Interviewer: The target is a nucleotidyltransferase family protein from Luteipulveratus sp. YIM 133132, or possibly one domain of it: MRPSIALRRHRAEAERVAARHRAVEMRVFGSVAWGEDRPGSDLDLLASFAPDASLFDQVELAQELEDLLGVRVDVVSAAAQGPAPTSSAPPPSRGDRRPC

The starting design is a 92-residue minibinder: PKLSKKNLRRLLYLFRVIKEEIEEAAKKSGLYKEVLKNPKKVKIKYNSFKFEGEFTYEEILDLYLKEFAKRYGVSEEDIKEYKKEFLRRVKQ

This is the structural model for those sequences.
Amino acid sequence: MRPSIALRRHRAEAERVAARHRAVEMRVFGSVAWGEDRPGSDLDLLASFAPDASLFDQVELAQELEDLLGVRVDVVSAAAQGPAPTSSAPPPSRGDRRPC
Amino acid sequence: PKLSKKNLRRLLYLFRVIKEEIEEAAKKSGLYKEVLKNPKKVKIKYNSFKFEGEFTYEEILDLYLKEFAKRYGVSEEDIKEYKKEFLRRVKQ
């Protein structure tokens, strides 16, 4: 199944899983963001975690989303992307990254 | 003694995330190749959710694996062989 279809079918549950693991925002990137995902593609997510989160929230978020969606999930923390934008940074423009 | 299937999936994912974070920190410091060749000796600046300071590759790994064992109720002995294999593959 294409990751984009799996995510669309389970969006409400995916949002609940993210909240349980202190992910305050998630955006798709990679092939799903460009509409180029295929069966066997990963679901690539950029997550912003609350300040009290840990690396284990990232690990468990990925694991639970894989269980929910039946596709390979890769979660990248926004804090690990080099200079992070401030809390006032604008959202990415259309076509760069998309909210879940 | 072996990990449950769920804990093994968690451990393998944790290894991947740790590897990616350490490699990014090593690239920012300009010491990427040295860190990979000398995981016990070359220190890098590492800043994570829980740990901040200068650590070797193996020190960062050990910090996370101790927390893994505590969080999921597994012994460090059960993780030991997976750690050895991970370090072997990183050095390749």

How does it sit?

Designer: Helix 1 of the binder lays Y13, L14 and V17 across a nonpolar patch formed by target L55, F56, V59 and A62. Binder R9 pairs with target E66 and D67, and binder R16 with target D74. From helix 3, Y64, E67, F68, R71 and Y72 gather around target F56, while loop residues F49 and K50 lie by target S54. Every structure and outcome here is computed, not measured.

Interviewer: The first candidate is K50→Q+F68→W. How does it fare?

Designer: It underperforms in silico. Binder K50 rests against target S54 and binder F68 against target F56 in the starting design, but the candidate cannot be placed reliably. The larger tryptophan might crowd its neighbours, though either substitution could be responsible.

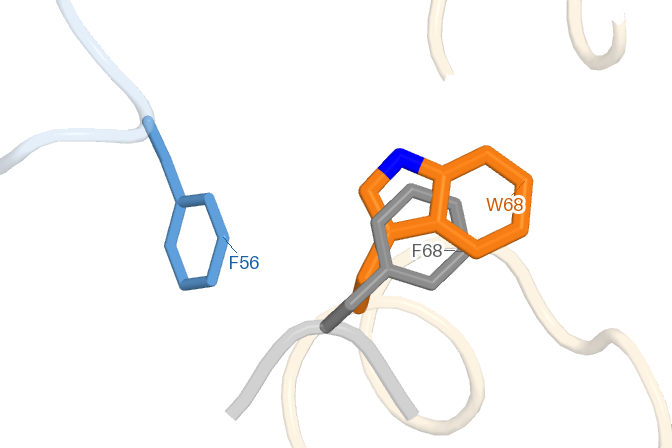
F68→W beside target F56, with the old side chain in gray, the new one in orange and target residues in blue. Throughout, dashed lines are the polar contacts of just the one model drawn; the text counts only contacts that most of the models share.

Interviewer: What about L14→K?

Designer: Predicted binding is greatly reduced. The leucine sits against target L55, F56 and V59, and with lysine no dependable pose emerges. I infer that a charged group is costly to bury in such a nonpolar spot.

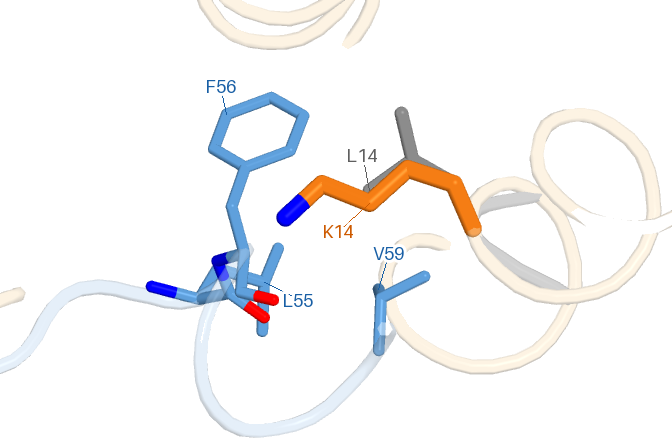
L14→K, laid onto the earlier design's pose, with target L55, F56 and V59.

Interviewer: And E67→L, on helix 3?

Designer: That is predicted to be neutral. Leucine leans on target F56 as the glutamate does, and binder R71 gains a salt bridge to target E60. A greasier side chain brings no clear advantage, so the starting design remains the parent, the one we build on and compare against.

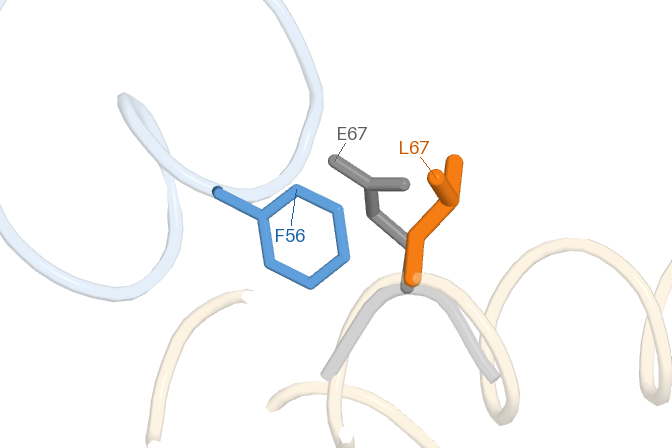
E67→L next to target F56.

Interviewer: How does Y64→V+F68→E compare?

Designer: The pair is expected to hurt. In the parent, binder Y64 covers target L55 and F56, and binder F68 also meets F56. The candidate's placement is uncertain. Trading these rings for a small side chain and an acid plausibly strips away nonpolar cover, but I can't separate the effects.

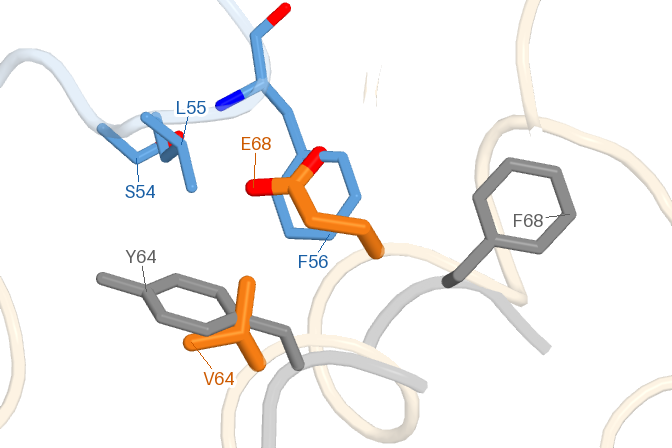
Y64→V+F68→E, laid onto the earlier design's pose, with target S54, L55 and F56.

Interviewer: What happens with R71→V?

Designer: It is predicted to impair binding. The arginine lies against target F56, and the valine version has no trustworthy pose. Arginine's long chain and flat tip can cover an aromatic ring, which a short, branched valine may be unable to reach.

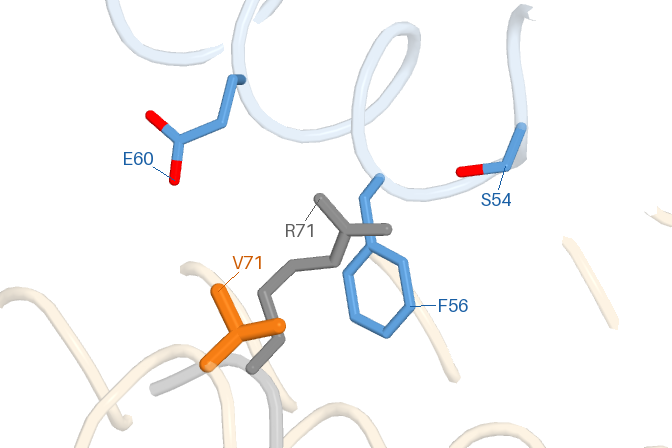
R71→V with target S54, F56 and E60.

Interviewer: What does E24→A do?

Designer: It outperforms in silico and becomes the parent. The glutamate has no consistent partner, and the alanine only grazes target A80. The pose shifts, however: binder E21 meets target L55, binder L14 leaves it, and binder R71 forms a salt bridge with target E60. Removing an unpaired charge may let the binder settle differently against this acidic surface.

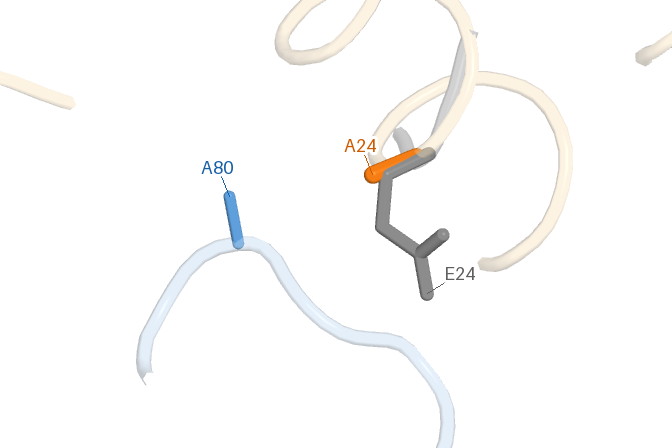
E24→A near target A80, with the old binder laid onto the new pose.

Interviewer: On that parent, how is L14→V+F68→L?

Designer: Predicted binding is reduced. Valine keeps target V59 but touches L55 in place of F56, while the leucine at binder position 68 still meets target F56. Binder E21 loses target L55. Leucine may cover F56 less well than a ring does, but neither substitution is isolated.

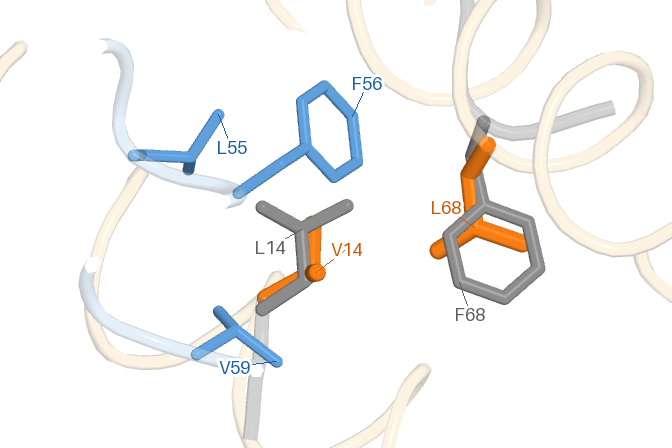
L14→V+F68→L with target L55, F56 and V59.

Interviewer: And R71→N?

Designer: It is predicted to be strongly deleterious. In this parent the arginine both lies on target F56 and pairs with target E60, whereas the asparagine version has no reliable placement. Like valine, asparagine is short and uncharged, which suggests that this position needs reach, positive charge or both.

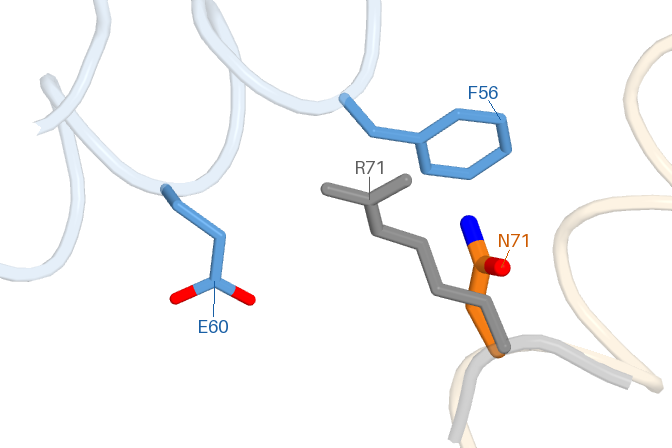
R71→N with target F56 and E60.

Interviewer: What comes of L14→A+E20→R?

Designer: Predicted binding is greatly improved, and both substitutions carry forward. Binder E20 has no steady partner, but arginine there forms a salt bridge with target D74 and a hydrogen bond to the backbone of target V75. Alanine at binder position 14 keeps target F56 and gives up V59. Binder I18 and F49 gain target L55, and binder R9 bonds to the backbone of target Q63, while binder K6, R10 and E21 lose contacts.

Turning an acid into a base near an aspartate makes chemical sense, and the small alanine may let the helix settle closer. The credit belongs to the pair.

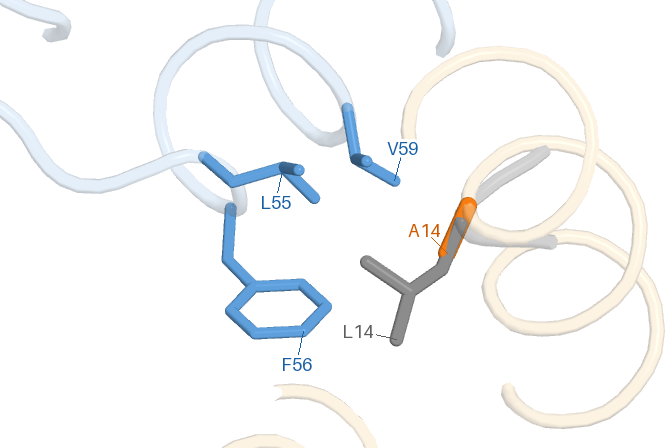
L14→A with target L55, F56 and V59.

Interviewer: Where does R10→L+F68→L land?

Designer: It underperforms the new parent in silico. Leucine at binder position 10 keeps target V59 and adds Q63, the other leucine still meets target F56, and binder A14 and V17 gain target V59. Binder R9, though, loses its hold on target Q63 and D67. Both candidates containing F68→L fall behind, which makes that substitution a suspect, but each has another change alongside it.

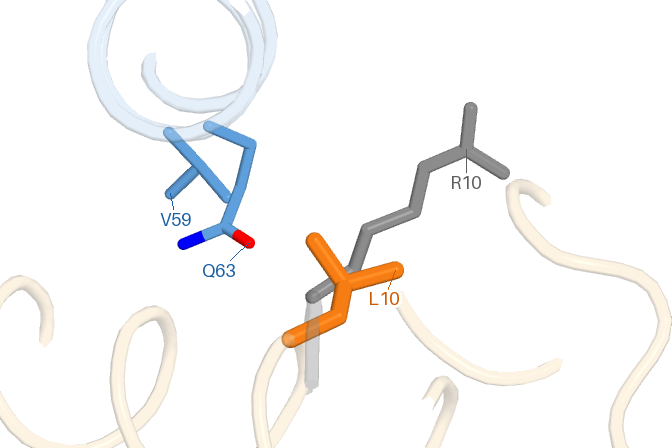
R10→L with target V59 and Q63.

Interviewer: How about E67→M?

Designer: It is expected to hurt a great deal. Methionine still touches target F56, and binder R10 gains target Q63. But binder Y64 comes away from target F56, and binder R71 loses its hydrogen bond to target S54 and its salt bridge to target D57. The glutamate may help position its neighbours in this pose. Leucine is tolerated here in the starting design, so the effect could depend on the parent or on side-chain shape.

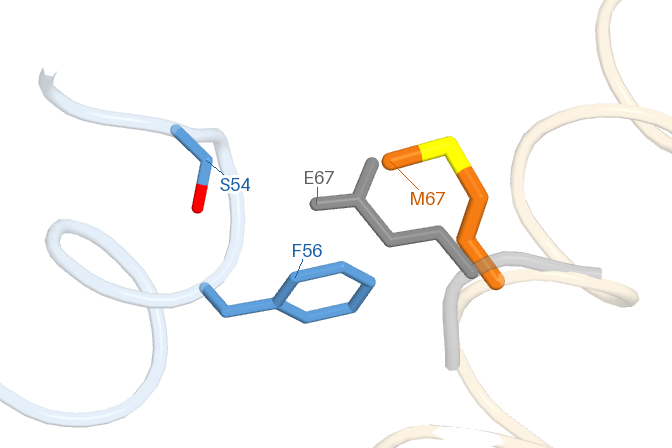
E67→M with target S54 and F56.

Interviewer: And F68→Y?

Designer: Predicted binding is essentially unchanged, so the parent stays. Tyrosine meets target F56 as phenylalanine does, consistent with a similar ring doing the same job. Binder R10 gains target Q63 and binder Y13 rests against target D74, while binder R9 leaves target Q63 and D67 and approaches the like charge of target R72. Those R9 losses also occur with R10→L+F68→L, so alone they probably don't explain that candidate's decline.

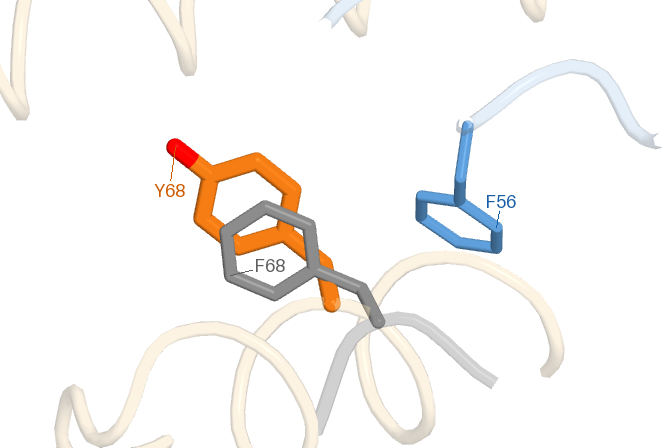
F68→Y next to target F56.

Interviewer: What is the effect of R16→K?

Designer: This substitution is predicted to improve binding, and it joins the parent. The arginine pairs with target D74 but also sits near target R72. Lysine keeps the salt bridge without that close approach of positive charges, so less repulsion is the likely explanation. The gain comes even though binder R71 loses its hydrogen bond to target S54.

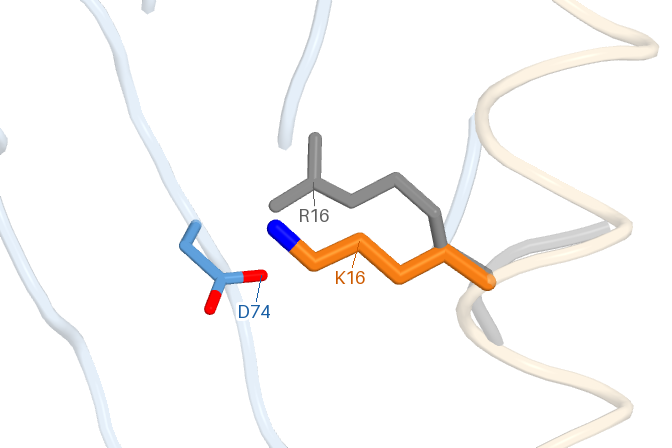
R16→K with target D74.

Interviewer: How does E67→K+F68→M do?

Designer: It underperforms badly in silico. Lysine stays against target F56 but lacks the glutamate's hydrogen bond to target S54. Methionine touches target L55 as well as F56, and binder R10 gains target E60, Q63 and E64. Yet binder A14 and Y64 both leave target F56, and binder R9 loses its bond to the backbone of target Q63. As with E67→M, the cluster around F56 appears to loosen, though here either substitution could be the cause.

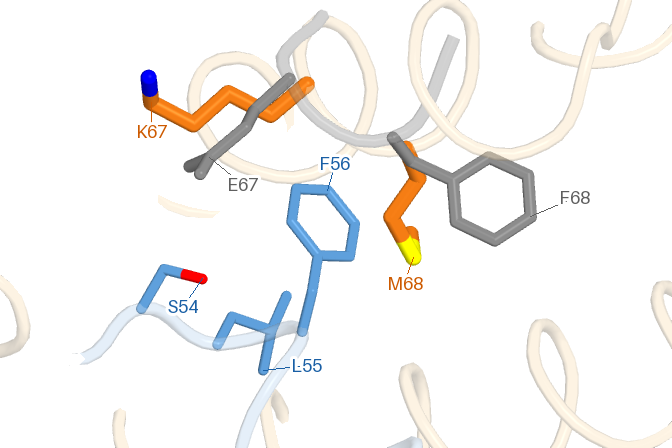
E67→K+F68→M with target S54, L55 and F56.

Interviewer: What about Y13→S?

Designer: Predicted binding is sharply reduced. The tyrosine lies over target V59 and A62 and makes hydrogen bonds to target D74 and the backbone of V75. Serine merely brushes target V59 and Q63, and binder E67 also loses its bond to target S54. Serine has a hydroxyl too, but apparently the ring is needed to fill the space and carry that group to the target's strand.

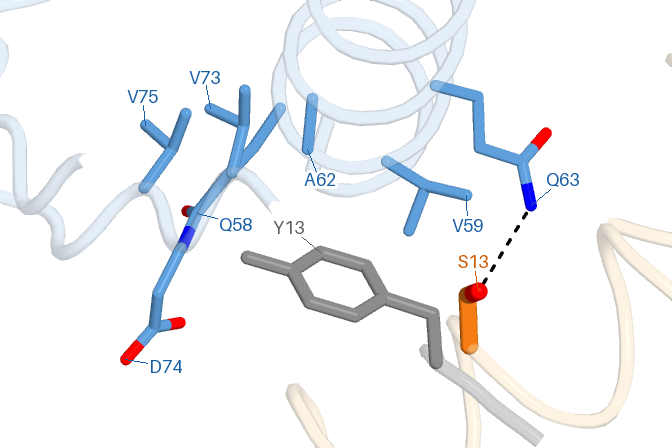
Y13→S with target Q58, V59, A62, Q63, V73, D74 and V75.

Interviewer: And R10→Y?

Designer: It is predicted to be neutral, and the parent is kept. Arginine only skims target V59 and Q63, whereas tyrosine settles against V59, E60 and Q63, and binder Y13 gains target Q63. In exchange, binder R9 loses its bond to the backbone of target Q63, binder A14 leaves target F56, and binder E67 lets go of target S54. The gains and losses seem to cancel.

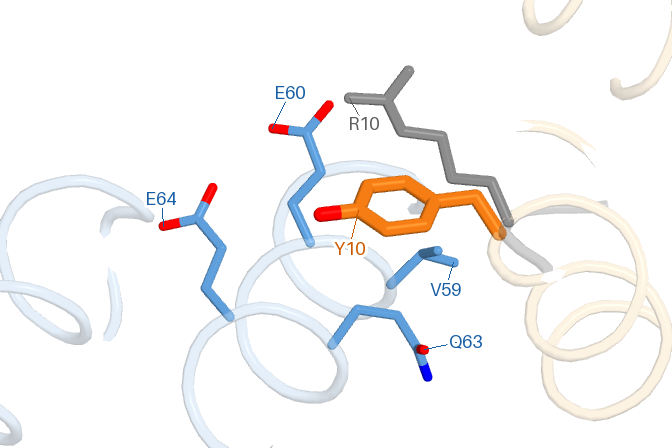
R10→Y with target V59, E60, Q63 and E64.

Interviewer: Which design comes out best overall?

Designer: The one carrying L14→A+R16→K+E20→R+E24→A. It far outperforms the starting design in silico, and its interface is modelled with confidence: PKLSKKNLRRLLYAFKVIKREIEAAAKKSGLYKEVLKNPKKVKIKYNSFKFEGEFTYEEILDLYLKEFAKRYGVSEEDIKEYKKEFLRRVKQ

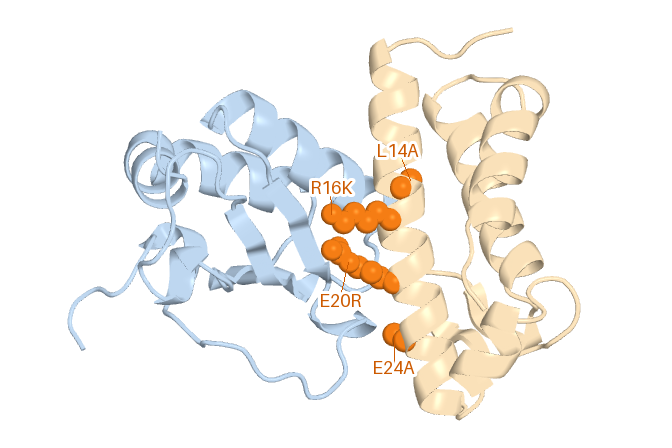
The whole final complex, with the target in pale blue, the binder in pale orange and the side chains that differ from the start as orange spheres.

Interviewer: So what does this target want from a binder?

Designer: The predictions favor nonpolar cover for target L55 and F56, bordered by positive charges that meet the target's acids. Binder V17, I18, F49 and Y64 cover target L55, while A14, Y64, E67, F68, R71 and Y72 surround target F56. Binder position 68 accepts phenylalanine or tyrosine, and position 13 favors tyrosine, which combines nonpolar contact with hydrogen bonds to target D74 and V75.

Around that core, binder K16 and R20 pair with target D74, binder R71 with target D57 and E60, and binder R9 with target E66 and D67. The predictions favor lysine over arginine at binder position 16, alanine over glutamate at 24, and alanine at 14 together with arginine at 20. They argue against lysine at 14, short side chains at 13 or 71, and methionine in place of the glutamate at 67 in the later pose.